# Side-chain swaps in a nanobody designed against a glutaredoxin

The target is a glutaredoxin from Methanomicrobiaceae, a member of a family of small thiol-disulfide redox proteins. The site addressed here combines short helical stretches with the loops around the first cysteine of its CGHC motif, and offers hydrophobic side chains, acidic groups and exposed backbone.

Target sequence: MEFTHIEGDGHIAVTLFSLSTCGHCKRTKAFLEENGVAYDYIDVDLLDGDTLTEVYDLVKTYNPRGSFPTLVIGERKTVIVGDRLDEIASALELAV

The binder is a nanobody of 124 residues. Both chains are numbered sequentially, with no antibody numbering scheme.

Starting design: EVQLVESGGGLVQPGGSLRLSCAASGRIFSDNREGWYRQAPGKGRELVAGIRSLSGSTGYADSVKGRFTISRDNAKNTLYLQMNSLRPEDTAVYYCAFLNFDDLSGAVEMKLYWGQGTLVTVSS

A model of the two together, with the target as the first chain:
Amino acid sequence: MEFTHIEGDGHIAVTLFSLSTCGHCKRTKAFLEENGVAYDYIDVDLLDGDTLTEVYDLVKTYNPRGSFPTLVIGERKTVIVGDRLDEIASALELAV
Amino acid sequence: EVQLVESGGGLVQPGGSLRLSCAASGRIFSDNREGWYRQAPGKGRELVAGIRSLSGSTGYADSVKGRFTISRDNAKNTLYLQMNSLRPEDTAVYYCAFLNFDDLSGAVEMKLYWGQGTLVTVSS
Repeated sequence: MEFTHIEGDGHIAVTLFSLSTCGHCKRTKAFLEENGVAYDYIDVDLLDGDTLTEVYDLVKTYNPRGSFPTLVIGERKTVIVGDRLDEIASALELAV
Repeated sequence: EVQLVESGGGLVQPGGSLRLSCAASGRIFSDNREGWYRQAPGKGRELVAGIRSLSGSTGYADSVKGRFTISRDNAKNTLYLQMNSLRPEDTAVYYCAFLNFDDLSGAVEMKLYWGQGTLVTVSS
């Protein structure tokens, strides 16, 4: 399928919508991995057809601007847009 | 905003050729991805051919390789699909699509634009 799983501490669900060439997205991925956070990501710009439309529309339900990265955390679907690493650390209760 | 207008569809016999055009207007960033998609009745929209604006690299669905050629005219801001050796299974509504990317503070905004579609019918 399209989601890529990155191993780590998985007690909080983490989903990242990203673009394959986006520097902000790469910084977010690096930050999660440096802190040992398990997450799933999808590079939306690599999708096509109906899948692209469906996932793009899904992203916009969390983030109406349709911008990346869009990070969705936990069962309450806490949404963090952009490479706001301090907010991500706080939402995941990381020691930074 | 980007507006896309397709043209060039029509009725053609098997083995025939058509050239589709997609004229784009509005603000277009240098880093975008463009493609032709098609949707046959009762089926999903599938990618037929794509082109990257920066590299010029192209990609094709296996079902159209060697028969279809995607190209663009930068001066006219127009995307083309040359369709040769057409088959009845190529019958579909053809759409052009643009993925525009705008780098904003801390994030990249992706905007997906679709044309209205142009019908291609391949039938004897």

In the starting design, CDR3 runs across target L19, C22, H24, L52, Y56 and F68 and pairs its backbone with target G66, F68 and D83. CDR1 reaches target D45, while the framework meets target D48, G49 and D50. Each mutant carries one or two swaps in the binder and is compared with the working design, the best obtained up to that point. All structures and binding effects are computed, and only experiments could confirm them.

## L112S

The CDR3 swap L112S decreases predicted affinity. Binder L112 rests against L52 and Y56 on a target helix, whereas serine makes no lasting contact. The framework also gives up the packing of Y37 on target G49 and a hydrogen bond from R45 to target D50. A small polar side chain is probably unable to cover this hydrophobic patch, and leucine stays.

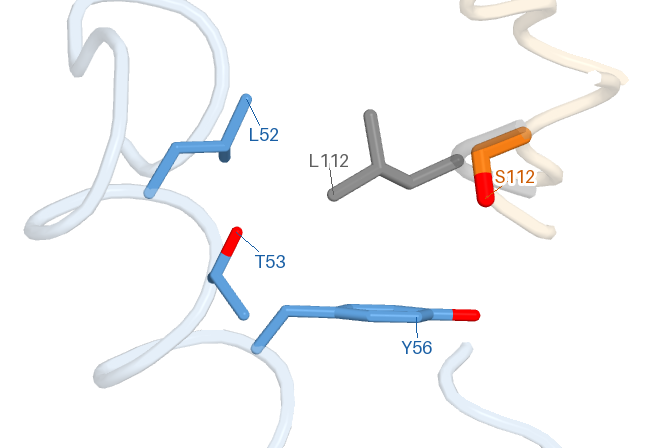
L112S is shown beside target L52, T53 and Y56, with the old side chain in gray, the new one in orange and target residues in blue. Each close-up shows one of several predicted models, with close polar atoms joined by dashes; the text follows the consensus of the predictions, so the two can differ.

## L99Y

With L99Y, at the beginning of CDR3, the mutant is inferior by the score. Tyrosine touches target L52 just as leucine does, but binder L112 loses its contact with target Y56. The larger ring may disturb the neighboring packing while adding nothing of its own, so the swap is dropped.

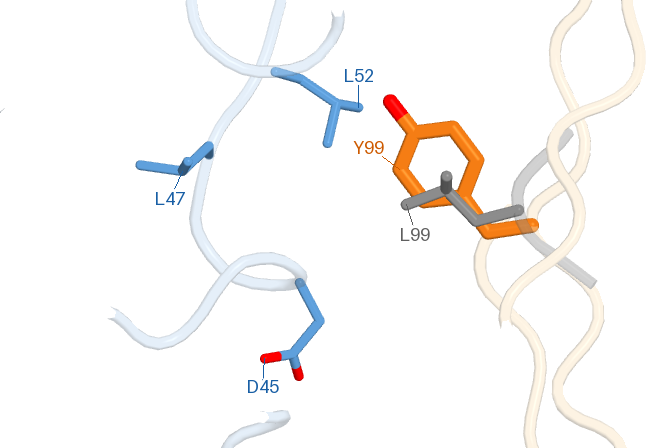
L99Y is shown with target D45, L47 and L52.

## M110T

M110T, in CDR3, produces a large decrease in predicted affinity. Binder M110 lies against target Y56 and F68, and its backbone hydrogen-bonds to target Y56 and G66. With threonine, no reliable bound arrangement emerges, so there are no new contacts to inspect. A short, branched, polar residue plausibly cannot replace the long nonpolar chain between these rings. Methionine is retained.

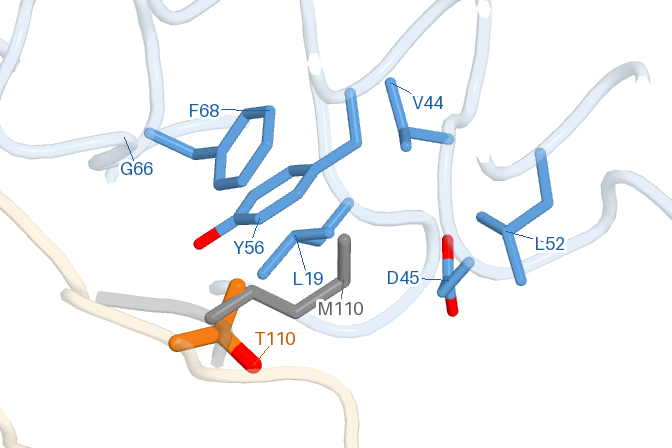
M110T is shown among target L19, V44, D45, L52, Y56, G66 and F68.

## R33G + M110F

Combining R33G in CDR1 with M110F in CDR3 gives a mutant that is far inferior by the score. Glycine removes the side chain that forms a salt bridge and a hydrogen bond with target D45, while phenylalanine puts a rigid ring where methionine meets target Y56 and F68. The complex again cannot be modelled with confidence. The loss cannot be assigned to either swap, and neither is kept.

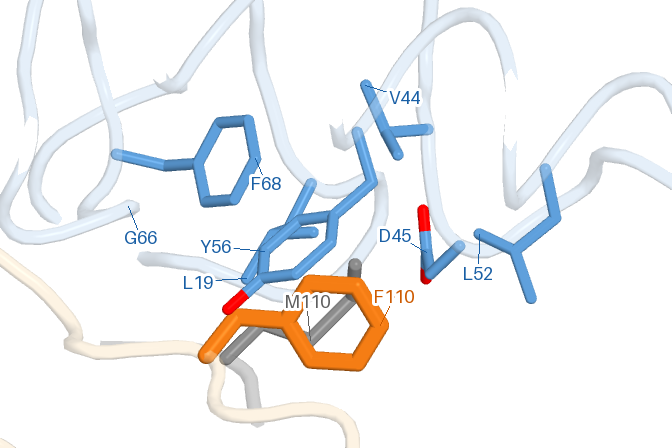
The M110F swap of this pair is shown among target L19, V44, D45, L52, Y56, G66 and F68.

## L99W

Predicted affinity falls with L99W. Tryptophan reaches target Y56 as well as L52, binder R33 gains a salt bridge with target D48, and binder M110 touches target V44. However, framework residues Y37, R45 and L47 each lose a contact with the target's D48 to D50 stretch. As with tyrosine, a bulky aromatic at position 99 seems to cost contacts elsewhere, and leucine remains.

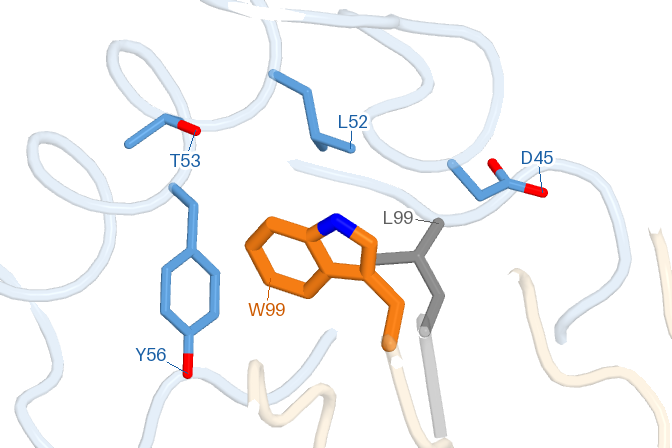
L99W is shown with target D45, L52, T53 and Y56.

## A107S + K111E

The CDR3 pair A107S + K111E increases predicted affinity. Serine keeps the backbone hydrogen bond that alanine makes to target H24, and glutamate, like lysine, only grazes target Y56. The sole addition is packing of binder R33 on target D45. These contacts do little to explain the gain, and this mutant alone cannot separate the two swaps. Both enter the working design.

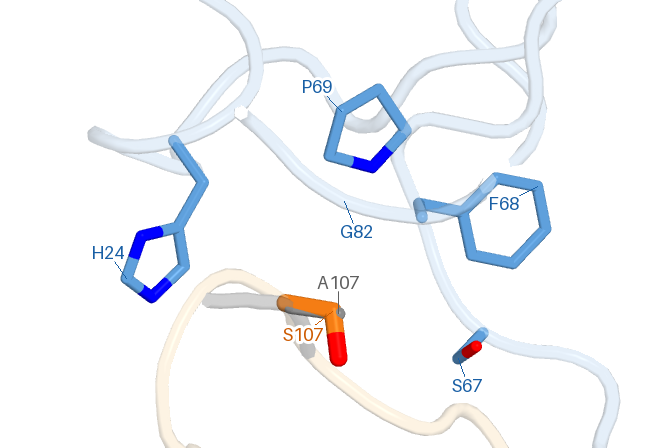
The A107S swap of this pair is shown with target H24, S67, F68, P69 and G82.

## G106D

G106D leaves predicted affinity essentially unchanged. This CDR3 position pairs its backbone with that of target D83, and aspartate preserves the bond while adding packing on target G82 and a salt bridge with target R84. The new interactions may only repay the cost of desolvating a charge and giving up glycine's backbone freedom. The working design keeps glycine.

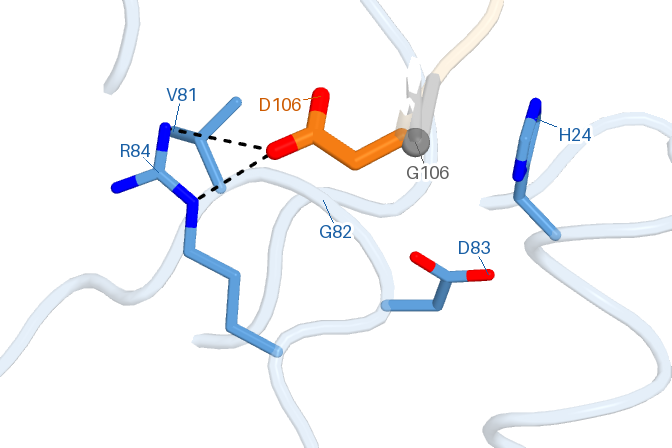
G106D is shown with target H24, V81, G82, D83 and R84.

## R52Y + V108I

The mutant carrying R52Y in CDR2 and V108I in CDR3 is superior by the score. Binder R52 has no persistent contact, whereas tyrosine lies against target T21 and hydrogen-bonds to target S20 and D45. Isoleucine retains valine's packing on target L19 and C22 and its backbone bond with target F68, and extends to target H24.

Framework R45 and L47 gain backbone hydrogen bonds with target G49 and D48, respectively. In exchange, binder R33 loses its salt bridge and packing with target D45, and binder L104 loses a backbone bond to target H24. Both swaps plausibly improve the fit around the cysteine loop, although their shares are unknown. They are carried forward together.

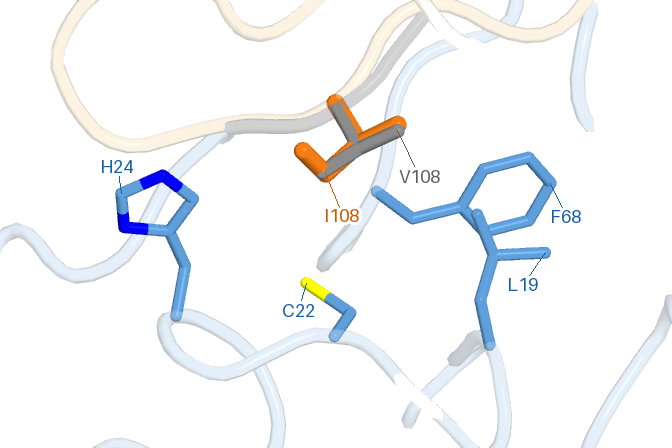
The V108I swap of this pair is shown with target L19, C22, H24 and F68.

## G106I

Predicted affinity drops sharply with G106I. Isoleucine keeps the backbone bond to target D83 and packs on target G82 and R84, while binder L104 and E109 now touch target R65. Framework R45 and L47, however, lose hydrogen bonds to target D48, G49 and D50. Since aspartate is tolerated here, the difficulty may be a branched, nonpolar side chain that shifts the loop and, with it, the framework. The swap is discarded.

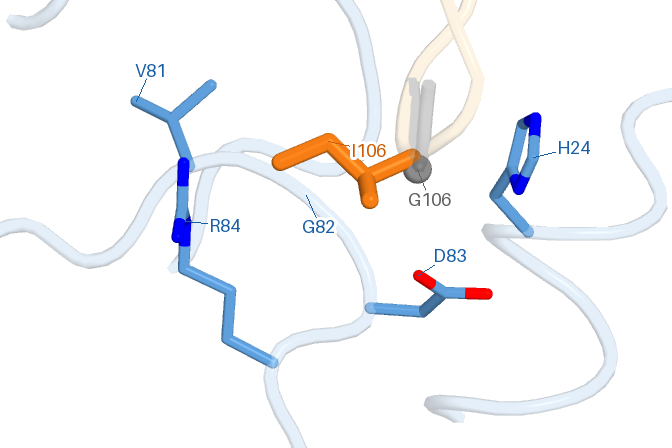
G106I is shown with target H24, V81, G82, D83 and R84.

## F101W

The CDR3 mutant F101W is markedly inferior by the score. Phenylalanine packs on target L19, but the larger tryptophan only brushes target L19 and D45. Although binder L99 gains contact with target L52, binder Y52 loses its hydrogen bond to target S20, and the framework loses those to target D48 and G49. The indole probably fits this space poorly, so phenylalanine stays.

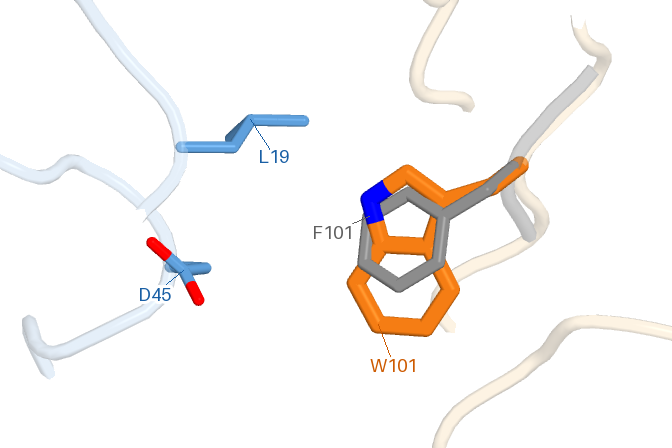
F101W is shown with target L19 and D45.

## M110Y

M110Y causes a steep decrease in predicted affinity. Methionine's packing on target Y56 and F68 and its two backbone hydrogen bonds give way to a model with no dependable binding geometry. Because both the smaller threonine and the larger tyrosine have this effect, the position appears to need a particular shape and a nonpolar character. Methionine is again retained.

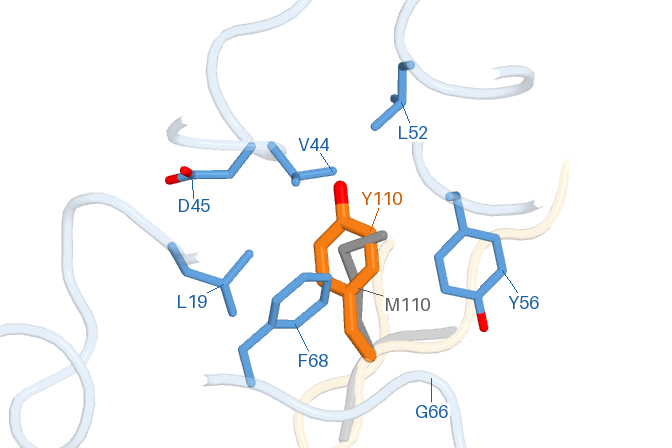
M110Y is shown among target L19, V44, D45, L52, Y56, G66 and F68.

## S107A

Restoring the original alanine with S107A gives a mutant that is about equal by the score. In this background, both residues sit only loosely against target H24, S67, F68, P69 and G82. Alanine also skims target V81, and binder D103 gains packing on target H24. The serine hydroxyl seems to contribute little, but with no advantage in changing it, S107 remains.

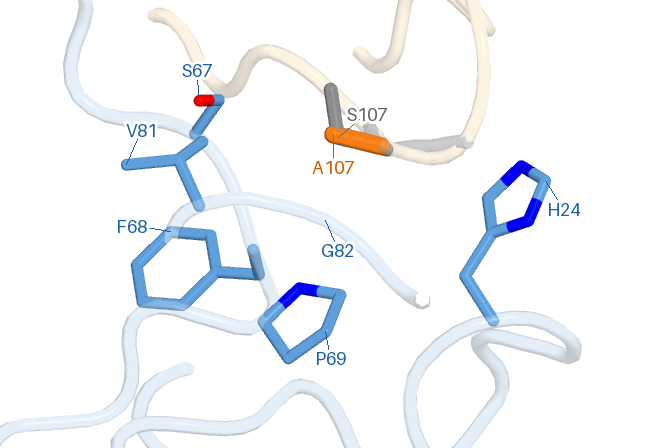
S107A is shown with target H24, S67, F68, P69, V81 and G82.

## S107A + E111K

Reverting both positions, S107A + E111K, greatly decreases predicted affinity. Position 107 remains in loose contact, and lysine, like glutamate, scarcely meets target Y56. Framework R45 and L47 lose their backbone hydrogen bonds to target G49 and D48, although binder L47 gains packing on target D48 and binder L99 on target L52.

As S107A alone is neutral, the comparison points to E111K as the cause, and suggests that K111E supplied the earlier gain. Direct contacts at position 111 do not explain this, though charge might influence the shape of CDR3. The working design keeps S107 and E111.

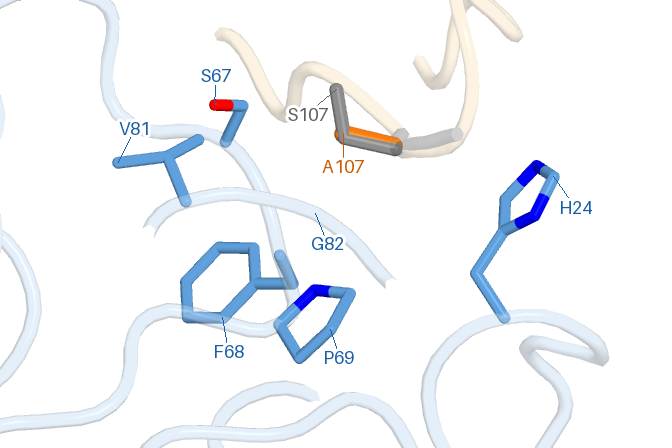
The S107A swap of this pair is shown with target H24, S67, F68, P69, V81 and G82.

## R33M

Predicted affinity rises with the CDR1 swap R33M. In the working design, binder R33 has already lost its salt bridge and holds only a hydrogen bond to the backbone of target D45. Methionine makes just a glancing contact there. Binder Y37 gains packing on target L52, while binder Y52 loses its hydrogen bond to target S20. One possible reading is that an arginine without a charged partner costs more to desolvate than it returns. M33 joins the working design.

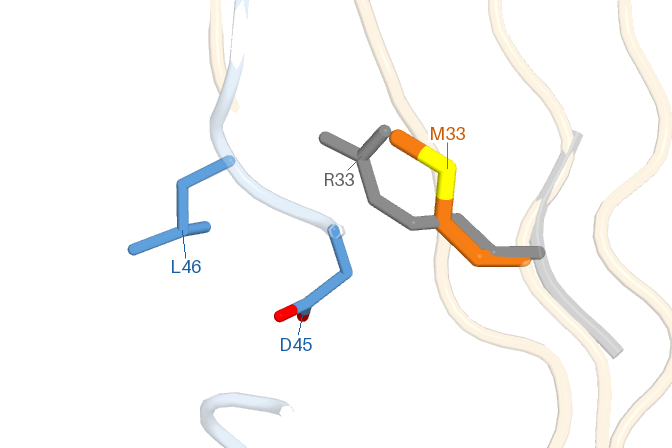
R33M is shown with target D45 and L46.

## M110I

M110I is inferior by the score. Isoleucine supports a defined complex, packing on target L19, Y56 and F68 and keeping the backbone hydrogen bond to target Y56, but the one to target G66 disappears. Binder Y37, R45 and L99 also lose contacts with target L52, D50 and D45, respectively. An aliphatic side chain appears to suit the position better than a polar or aromatic one, with unbranched methionine probably allowing the best backbone placement. The swap is not adopted.

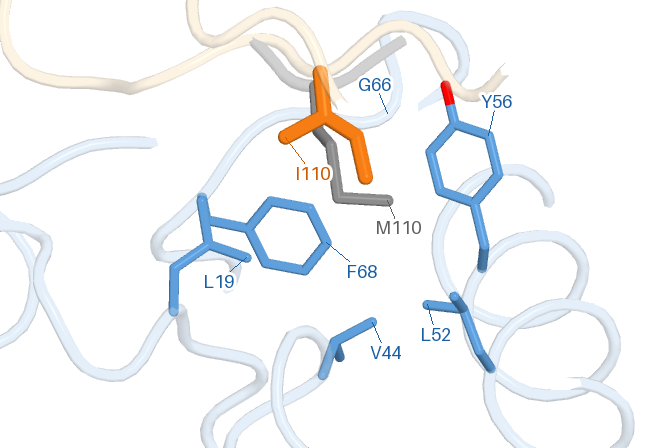
M110I is shown among target L19, V44, L52, Y56, G66 and F68.

## G106A + L112F

For the CDR3 pair G106A + L112F, predicted affinity decreases substantially. Alanine keeps the backbone bond to target D83, and both it and binder L104 gain backbone bonds to target H24. Phenylalanine covers target T53 in addition to L52 and Y56. Yet framework Y37, R45 and W114 lose contacts with target L52, D50 and T53, respectively. The ring may push the framework off the helix, or alanine may constrain the loop, but the two effects cannot be separated. Neither swap is kept.

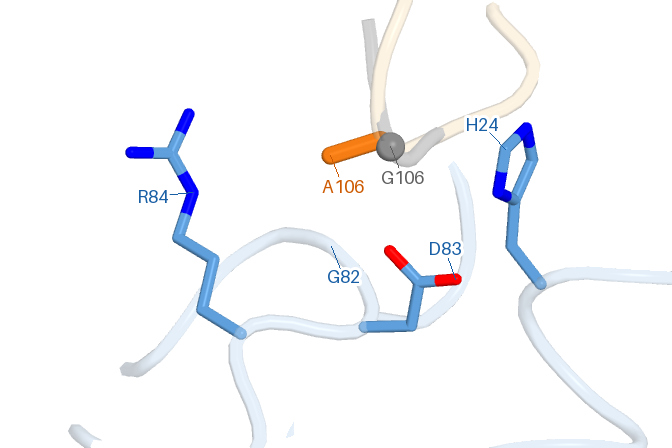
The G106A swap of this pair is shown with target H24, G82, D83 and R84.

## The resulting design

The best design overall carries R33M + R52Y + A107S + V108I + K111E. It is far superior to the starting design by the score, and its interface is modelled with confidence.

Final design: EVQLVESGGGLVQPGGSLRLSCAASGRIFSDNMEGWYRQAPGKGRELVAGIYSLSGSTGYADSVKGRFTISRDNAKNTLYLQMNSLRPEDTAVYYCAFLNFDDLSGSIEMELYWGQGTLVTVSS

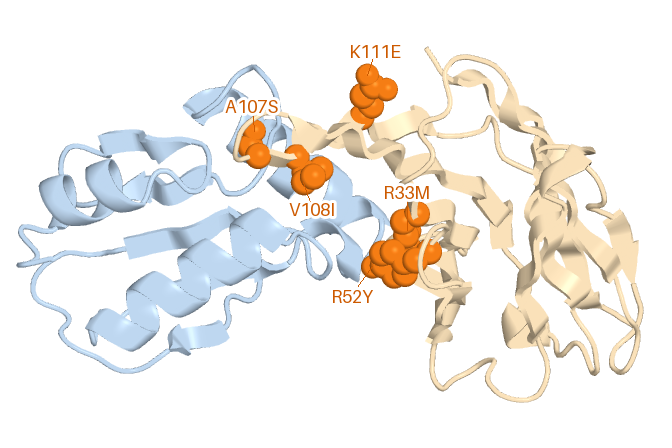
The final complex is shown with the target in pale blue, the binder in pale orange and the side chains that differ from the start as orange spheres.

## What this target wants from a binder

The predictions favor a CDR3 that lays well-fitted hydrophobic side chains across the site while pairing its backbone with target G66, F68 and D83. Binder M110, against target Y56 and F68, is especially sensitive, and no replacement tried matches it. Phenylalanine is preferred at 101 against target L19, and leucine at both 99 and 112, the latter covering target L52 and Y56. Around the cysteine loop, binder Y52 and I108 are favored as a pair, with binder D103 hydrogen-bonding to target H24.

At the margins, the models prefer glutamate to lysine at binder position 111 and, in the presence of Y52 and I108, methionine to arginine at 33. Position 107 accepts alanine or serine, and 106 accepts glycine or aspartate.

The predictions argue against larger aromatics at 99 and 101, serine at 112, isoleucine at 106, and branched or aromatic residues at 110. They also favor preserving the hold of framework Y37, R45, L47 and W114 on the target's D48 to T53 segment, since several mutants that add local contacts while loosening that hold have lower predicted affinity.